Interviewer: Which surface does this nanobody cover on its target, a bacterial PIN domain-containing protein?

The target sequence is MKNTLVDAGPLIALFDKDDIYHKQMLEFLKSYNCHLYTTWPVITETLYVLSFSTEVQLDFLSWLDRGGLRVLNFDQNILKRVIDLTKKYNDLAADFADASLVAVAEREDIKDIVSIDSDFNLYQTKKGTFLNNIFISS

The starting binder is QWQLVESGGGLVQAGGSLRLSCTASGFPVSSNIMGWYRQTAGNEREWVAFIFFTGNTDYADSVKGRFTISRDNAKNTVYLQMNSLKPEDTAVYYCATLLGPDDDDSSWGQGTPVTVSS

In silico complex, binder last:
């Protein structure tokens, strides 16, 4: 089993039945054998987009509570790294959630990410590596 | 210890109906996202329908308006009512939970075959 990060896009897709990746994400989640991890900035972004329905937000939060996803700790060292990443990648319009994922990937040595967005192949870790998007292949 | 047991499959004529059942043991269906996938020979499993914690339901486009998912918490069972069946609905139907991979979830039931003859 691989340790894998997940971005807000796939989480939104999983719980929003009108998302164009909804079916693909439901099928991916049952077929791929991995441990899913994220950050609280990603959770917050997901809940914001799901704000069209309190019941959908509760379904997501209940899934999180039951262990569908694990949230990695966001401490002062992660914040310092997020600041550096935001400065370095300001031209890519990297948001707080994206930067948080790169920072925790470096800390935990996690190489894989589930994302709808191909921009994660543009963020270089301190080791000079890139996150491998296992949901959308280029 | 988690177990899912599907039943209710069989042979049916096109335009007919079947009701599939999935009985869970080891966990309450009400505290999981429960649903159905199906698989034809030589293909990957395809999502069909889910019922969420709040009771919200969701369906694949190919079955909307024909299939209805429901649950009976007292019997710890999830149902799939399949109406207006088509030959392309022929598959092995699997009950599943939608939990993370490092969970105590049951992965899948053993499946119940459905054949829709033309």
């Amino acid at each position: 089993m691989k340790n894998t990060l997940v971005d807000a896009g796939p989480l939104i897709a999983l719980f929003d039945k009108d998302d164009i990746y909804h079916k693909q994400m439901l099928e991916f989640l049952k077929s791929y054998n991995c441990h899913l991890y994220t950050t609280w900035p990603v959770i917050t972004e997901t809940l914001y987009v799901l704000s069209f329905s309190t019941e959908v937000q509760l379904d997501f939060l209940s899934w999180l509570d039951r262990g569908g996803l694990r949230v990695l700790n966001f401490d002062q060292n992660i914040l310092k790294r997020v600041i550096d990443l935001t400065k370095k990648y300001n031209d890519l319009a990297a948001d707080f959630a994206d930067a948080s994922l790169v920072a925790v990937a470096e800390r935990e040595d996690i190489k894989d990410i589930v994302s709808i967005d191909s921009d994660f192949n543009l963020y270089q870790t301190k080791k000079g590596t890139f996150l491998n998007n296992i949901f959308i292949s280029s | 210890q988690w177990q899912l047991v599907e039943s209710g499959g069989g042979l049916v004529q096109a335009g007919g109906s079947l009701r599939l059942s999935c009985t869970a043991s080891g966990f309450p269906v009400s505290s999981n996202i429960m649903g159905w996938y199906r698989q034809t020979a030589g293909n990957e499993r395809e999502w069909v329908a889910f019922i969420f914690f709040t009771g919200n339901t969701d369906y694949a486009d190919s079955v909307k308006g024909r299939f209805t998912i429901s649950r009976d918490n007292a019997k710890n069972t999830v149902y799939l009512q399949m109406n207006s069946l088509k030959p392309e609905d022929t598959a092995v139907y699997y009950c599943a939970t939608l939990l993370g991979p490092d969970d105590d979830d049951s992965s899948w039931g053993q499946g119940t075959p459905v054949t829709v003859s033309s």

Designer: A mostly helical face, where the target's hydrophobic Phe15, Leu26 and Trp63 lie among charged residues such as Lys30, Asp59 and Arg66. All structures and binding effects here are computed, not measured. Numbering is sequential along each chain, rather than by antibody convention.

Interviewer: The starting binder is our parent sequence. What do the substitutions I33Y in CDR1 and L99Q in CDR3 do?

Designer: Predicted affinity decreases sharply. The binder's Ile33 rests against the target's Phe15 and Trp63, while its Leu99 only grazes the surface. The variant cannot be placed reliably, so crowding by tyrosine and added polarity from glutamine both remain possible causes.

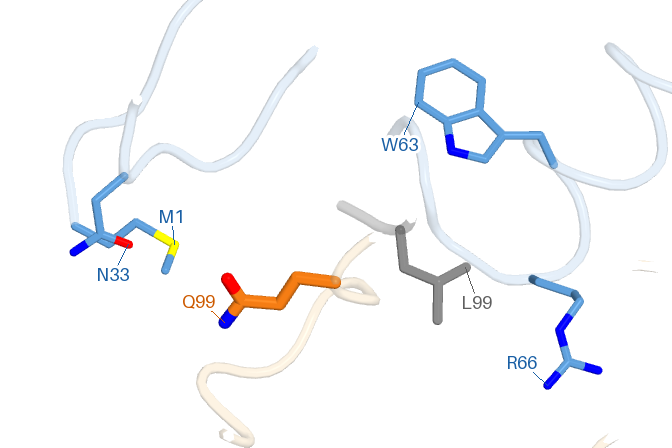
L99Q is shown near target Trp63 and Arg66, with the old side chain gray, the new one orange and target residues blue. These views use one predicted model apiece and draw its polar contacts as dashes; the text follows the consensus of the predictions, so the two can differ.

Interviewer: How about D102W and S106K in CDR3?

Designer: The modelled interface deteriorates. Aspartate or tryptophan at 102 merely brushes target Met1 and His35, with tryptophan also skimming Cys34, and neither residue at 106 holds a contact. The binder sits differently, which these faint contacts don't explain.

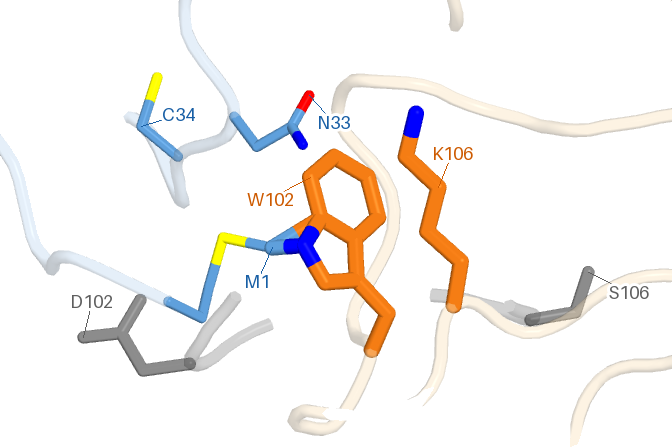
D102W and S106K appear near target Met1 and Cys34, with the old binder laid onto the new pose.

Interviewer: And F52K in CDR2 with L99N?

Designer: There is a large decrease in predicted affinity, with no dependable pose. The binder's Phe52 lies against target Phe15 and Asp59. Lysine may be a poor replacement for that ring, but the polar substitution at 99 could also contribute.

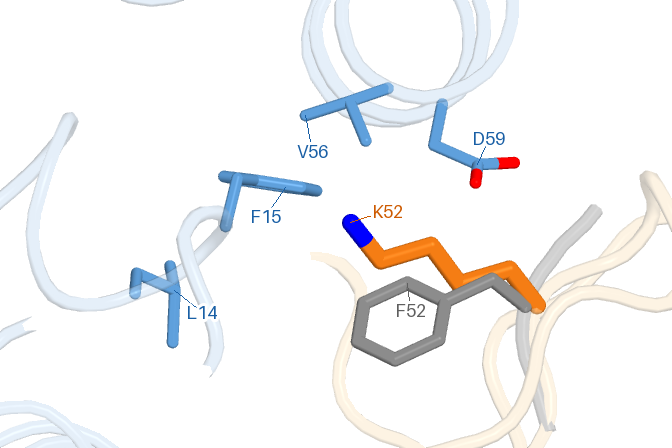
F52K is laid onto the earlier pose beside target Phe15 and Asp59.

Interviewer: What happens with D58E in CDR2 and L98W in CDR3?

Designer: Predicted affinity decreases steeply. Binder Asp58 hydrogen-bonds to target His22, and binder Leu98 nestles against target Leu14, Leu29 and Lys30. The larger replacements may not fit, though the variant's placement is too uncertain to tell.

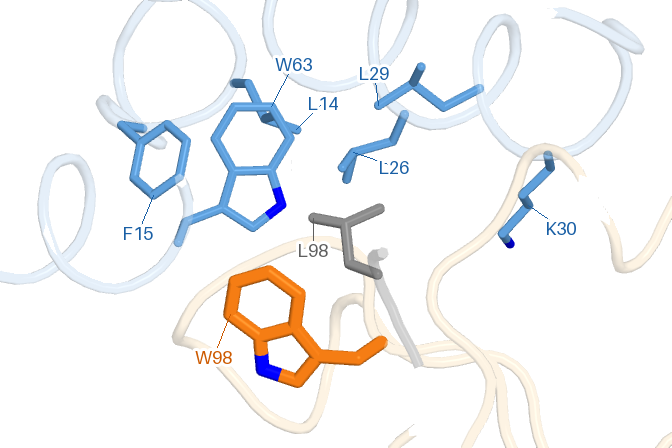
L98W is shown among target Leu14, Leu29, Lys30 and Trp63.

Interviewer: What about T54E in CDR2 with D103E in CDR3?

Designer: The modelled interface deteriorates badly, leaving no trustworthy pose. Binder Thr54 hydrogen-bonds to target Asp59 and touches target Glu55, whereas binder Asp103 has no stable partner. I suspect repulsion between the new Glu54 and those acids, although this trial doesn't isolate it.

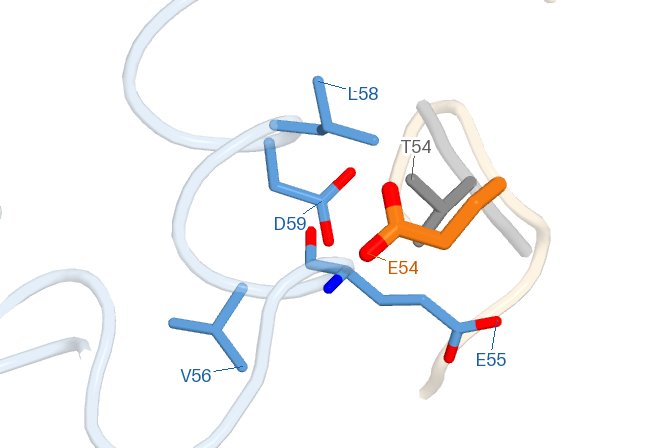
T54E is laid onto the earlier pose near target Glu55 and Asp59.

Interviewer: And L99R alone?

Designer: Predicted affinity decreases, so the parent sequence is still the starting one. Leucine lightly touches target Trp63, Arg66 and Gly68; arginine brushes only Trp63. Elsewhere, binder Pro101 gains contact with target Gly68, while binder Trp47 loses target His22. In this setting, the new charge apparently finds no partner.

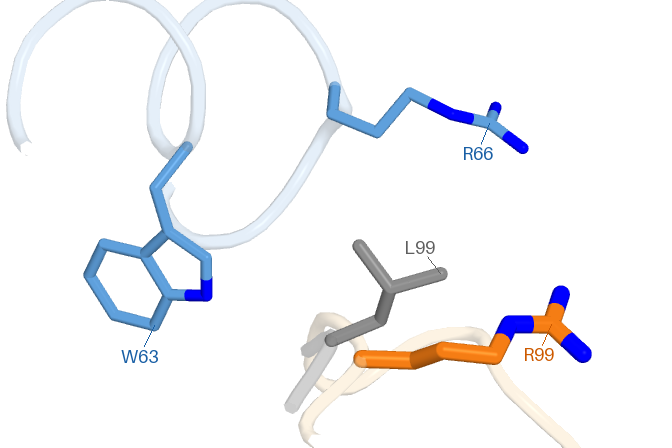
L99R appears beside target Trp63 and Arg66.

Interviewer: What does F52Y do?

Designer: Predicted affinity increases, and this becomes the parent sequence. Tyrosine keeps an aromatic ring against target Phe15 and Asp59, just as phenylalanine does. The contacts don't reveal why the added hydroxyl helps.

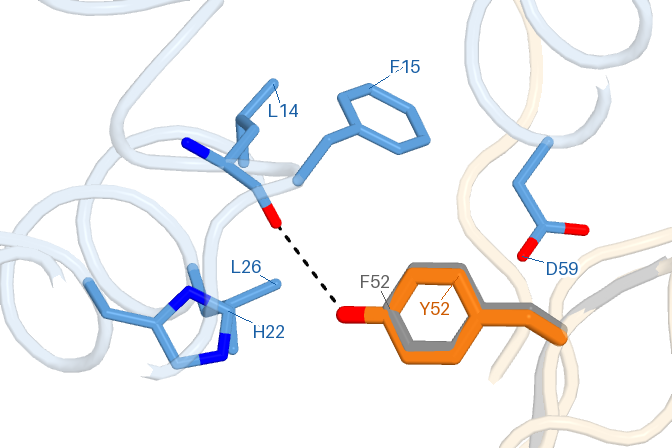
F52Y is shown with target Leu14, Phe15 and Asp59.

Interviewer: How do N56R in CDR2 and G100T in CDR3 fare?

Designer: The modelled interface improves, and both are carried forward. Asparagine's hydrogen bond to target Asp59 gives way to an arginine salt bridge, plus packing against target Glu55 and Val56. Binder position 100 trades a backbone hydrogen bond with target Gly67 for a glancing contact with Lys30, and binder Ser107 loses its backbone bond to that lysine. Positive charge at the acidic patch plausibly outweighs those losses, but the substitutions aren't separated.

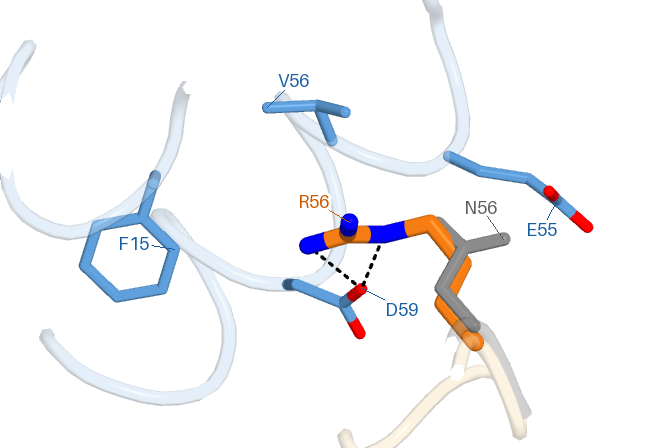
N56R appears with target Glu55, Val56 and Asp59.

Interviewer: What about D58Q with D102E?

Designer: Predicted affinity decreases greatly. Glutamine keeps the hydrogen bond to target His22, adds one to the Phe15 backbone and touches Lys17. Glutamate retains the salt bridge that binder Asp102 now makes with target Arg70, and reaches target His35. These contacts don't account for the loss.

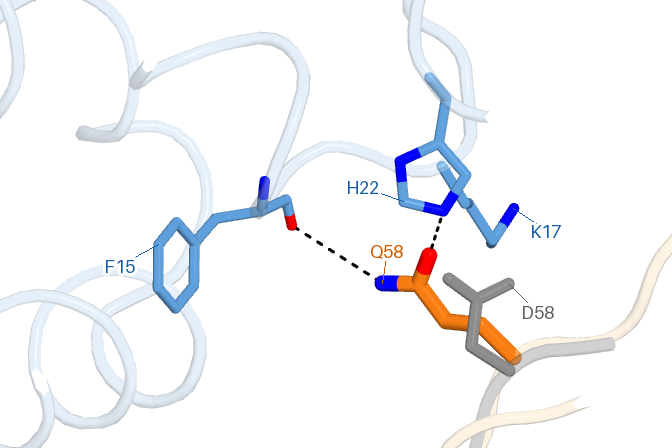
D58Q is shown with target Phe15, Lys17 and His22.

Interviewer: And F53G with D58K, both in CDR2?

Designer: The modelled interface deteriorates severely, and the binder's position becomes uncertain. Glycine removes a ring that spans target Asp59, Ser62, Trp63 and Arg66, while lysine reverses the charge beside target His22. Either could be costly.

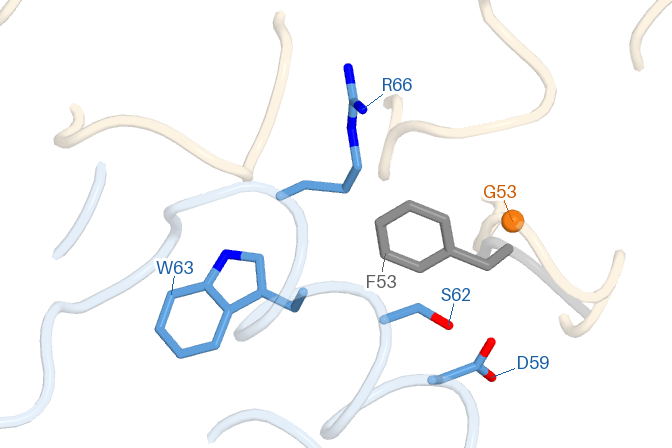
F53G is laid onto the earlier pose against target Asp59, Ser62, Trp63 and Arg66.

Interviewer: What comes of L99I and P101G in CDR3?

Designer: Predicted affinity increases, and both enter the parent sequence. Leucine by now sits against target Trp63 and Arg66; isoleucine adds Gly68, and binder Leu98 also settles against that tryptophan. Neither residue at 101 makes a lasting contact. Different branching or a more flexible loop may improve the fit.

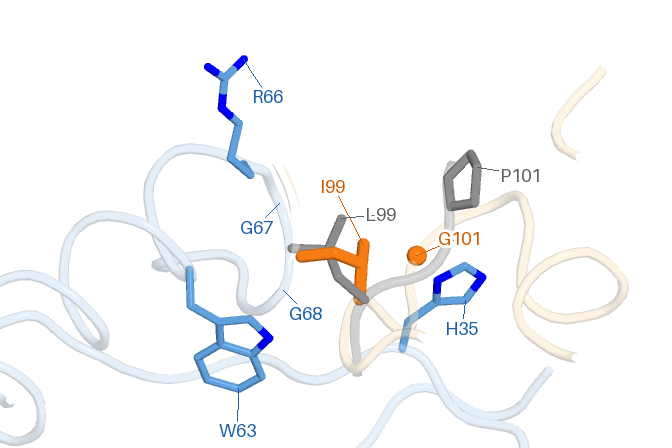
L99I and P101G appear near target Trp63, Arg66 and Gly68.

Interviewer: How about F53Y with D104G in CDR3?

Designer: A large decrease in predicted affinity follows. Tyrosine keeps the backbone hydrogen bond to target Asp59 but no longer packs against it, and glycine gives up a faint contact with target Met1. Binder Glu46 also loses its salt bridge to target Lys23. The hydroxyl might shift the binder, though the loop change could too.

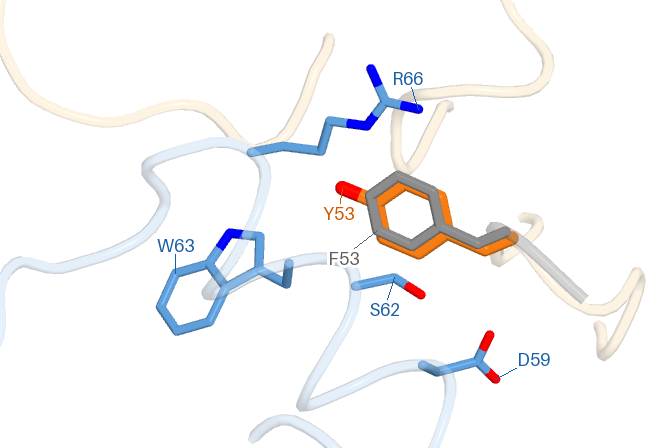
F53Y is shown beside target Asp59, Ser62, Trp63 and Arg66.

Interviewer: And S31T in CDR1 with F53G?

Designer: The modelled interface deteriorates markedly. Threonine meets target Arg66 more fully than serine does, but glycine retains only the backbone bond to target Asp59. Despite new contacts elsewhere, the salt bridge to target Lys23 disappears again. Both trials with F53G suggest the ring matters, though neither isolates it.

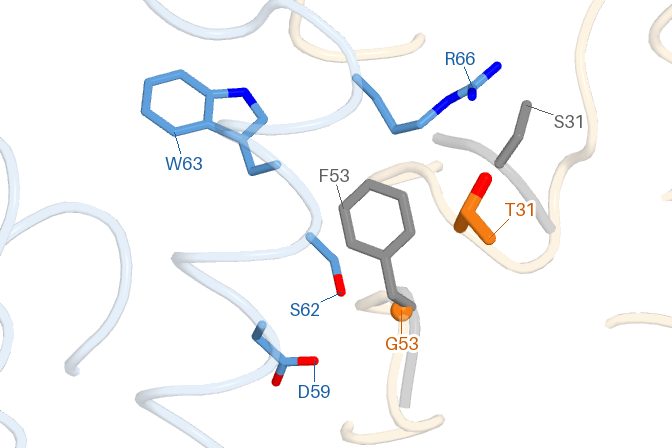
F53G and S31T appear with target Asp59, Trp63 and Arg66.

Interviewer: What does I99R do?

Designer: Predicted affinity is essentially unchanged, so the parent sequence keeps isoleucine. Arginine stays against target Trp63, leaves Arg66 and Gly68, and hydrogen-bonds to the backbone of target Leu29, Tyr32 and Cys34. Those partners, absent in the L99R trial, may compensate for lost packing now that the surrounding sequence differs.

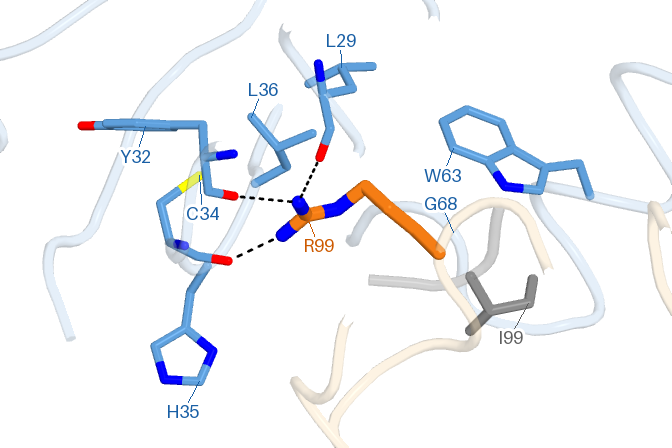
I99R is shown among target Leu29, Tyr32, Cys34 and Trp63.

Interviewer: And T54R with R56K?

Designer: Predicted affinity decreases strongly, and no reliable pose emerges. Binder Thr54 and Arg56 both engage target Glu55 and Asp59. Both replacements are positive, so this acidic patch seems to require a particular geometry as well as complementary charge.

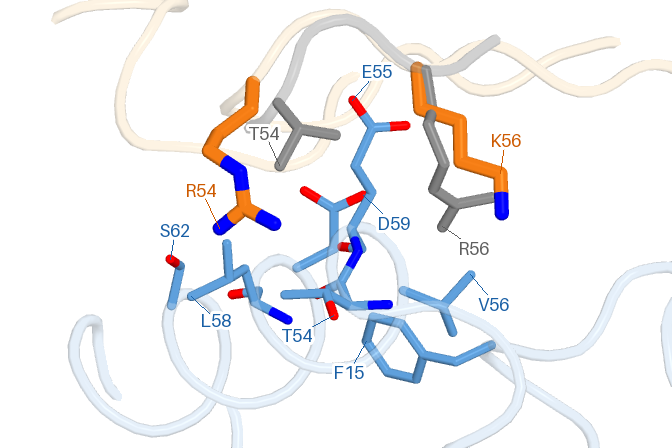
T54R and R56K are laid onto the earlier pose near target Glu55, Val56 and Asp59.

Interviewer: Which design is best overall?

Designer: The one carrying F52Y, N56R, L99I, G100T and P101G, with a confidently modelled interface and a large increase in predicted affinity over the start.

Its sequence is QWQLVESGGGLVQAGGSLRLSCTASGFPVSSNIMGWYRQTAGNEREWVAFIYFTGRTDYADSVKGRFTISRDNAKNTVYLQMNSLKPEDTAVYYCATLITGDDDDSSWGQGTPVTVSS

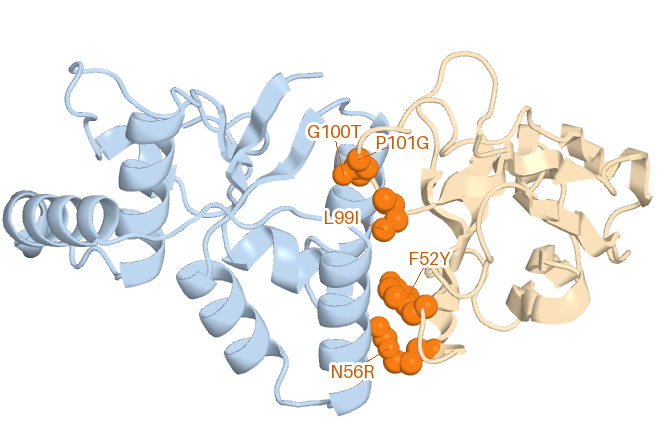
The whole final complex shows the target in pale blue, the binder in pale orange and side chains that differ from the start as orange spheres.

Interviewer: So what does this target want from a binder?

Designer: The predictions favor a CDR2 fitted around target Asp59: aromatic Tyr52 against target Phe15, Phe53 against target Trp63 and Arg66, a small hydrogen-bonding Thr54, and Arg56 for the salt bridge. Binder Asp58 is best kept beside target His22, since every trial replacing it fares much worse, albeit always with another substitution.

They also favor the binder's aliphatic Ile33, Leu98 and Ile99 around target Trp63, with arginine at 99 tolerated only in the later sequence. Framework residues Tyr37, Glu46, Trp47 and Trp108 cover the target helix bearing Lys23 and Lys30, though no trial varies them. The paired trials caution against extra bulk at binder positions 33 and 98, losing the ring at 52, altering Phe53, or placing a long charged side chain at 54.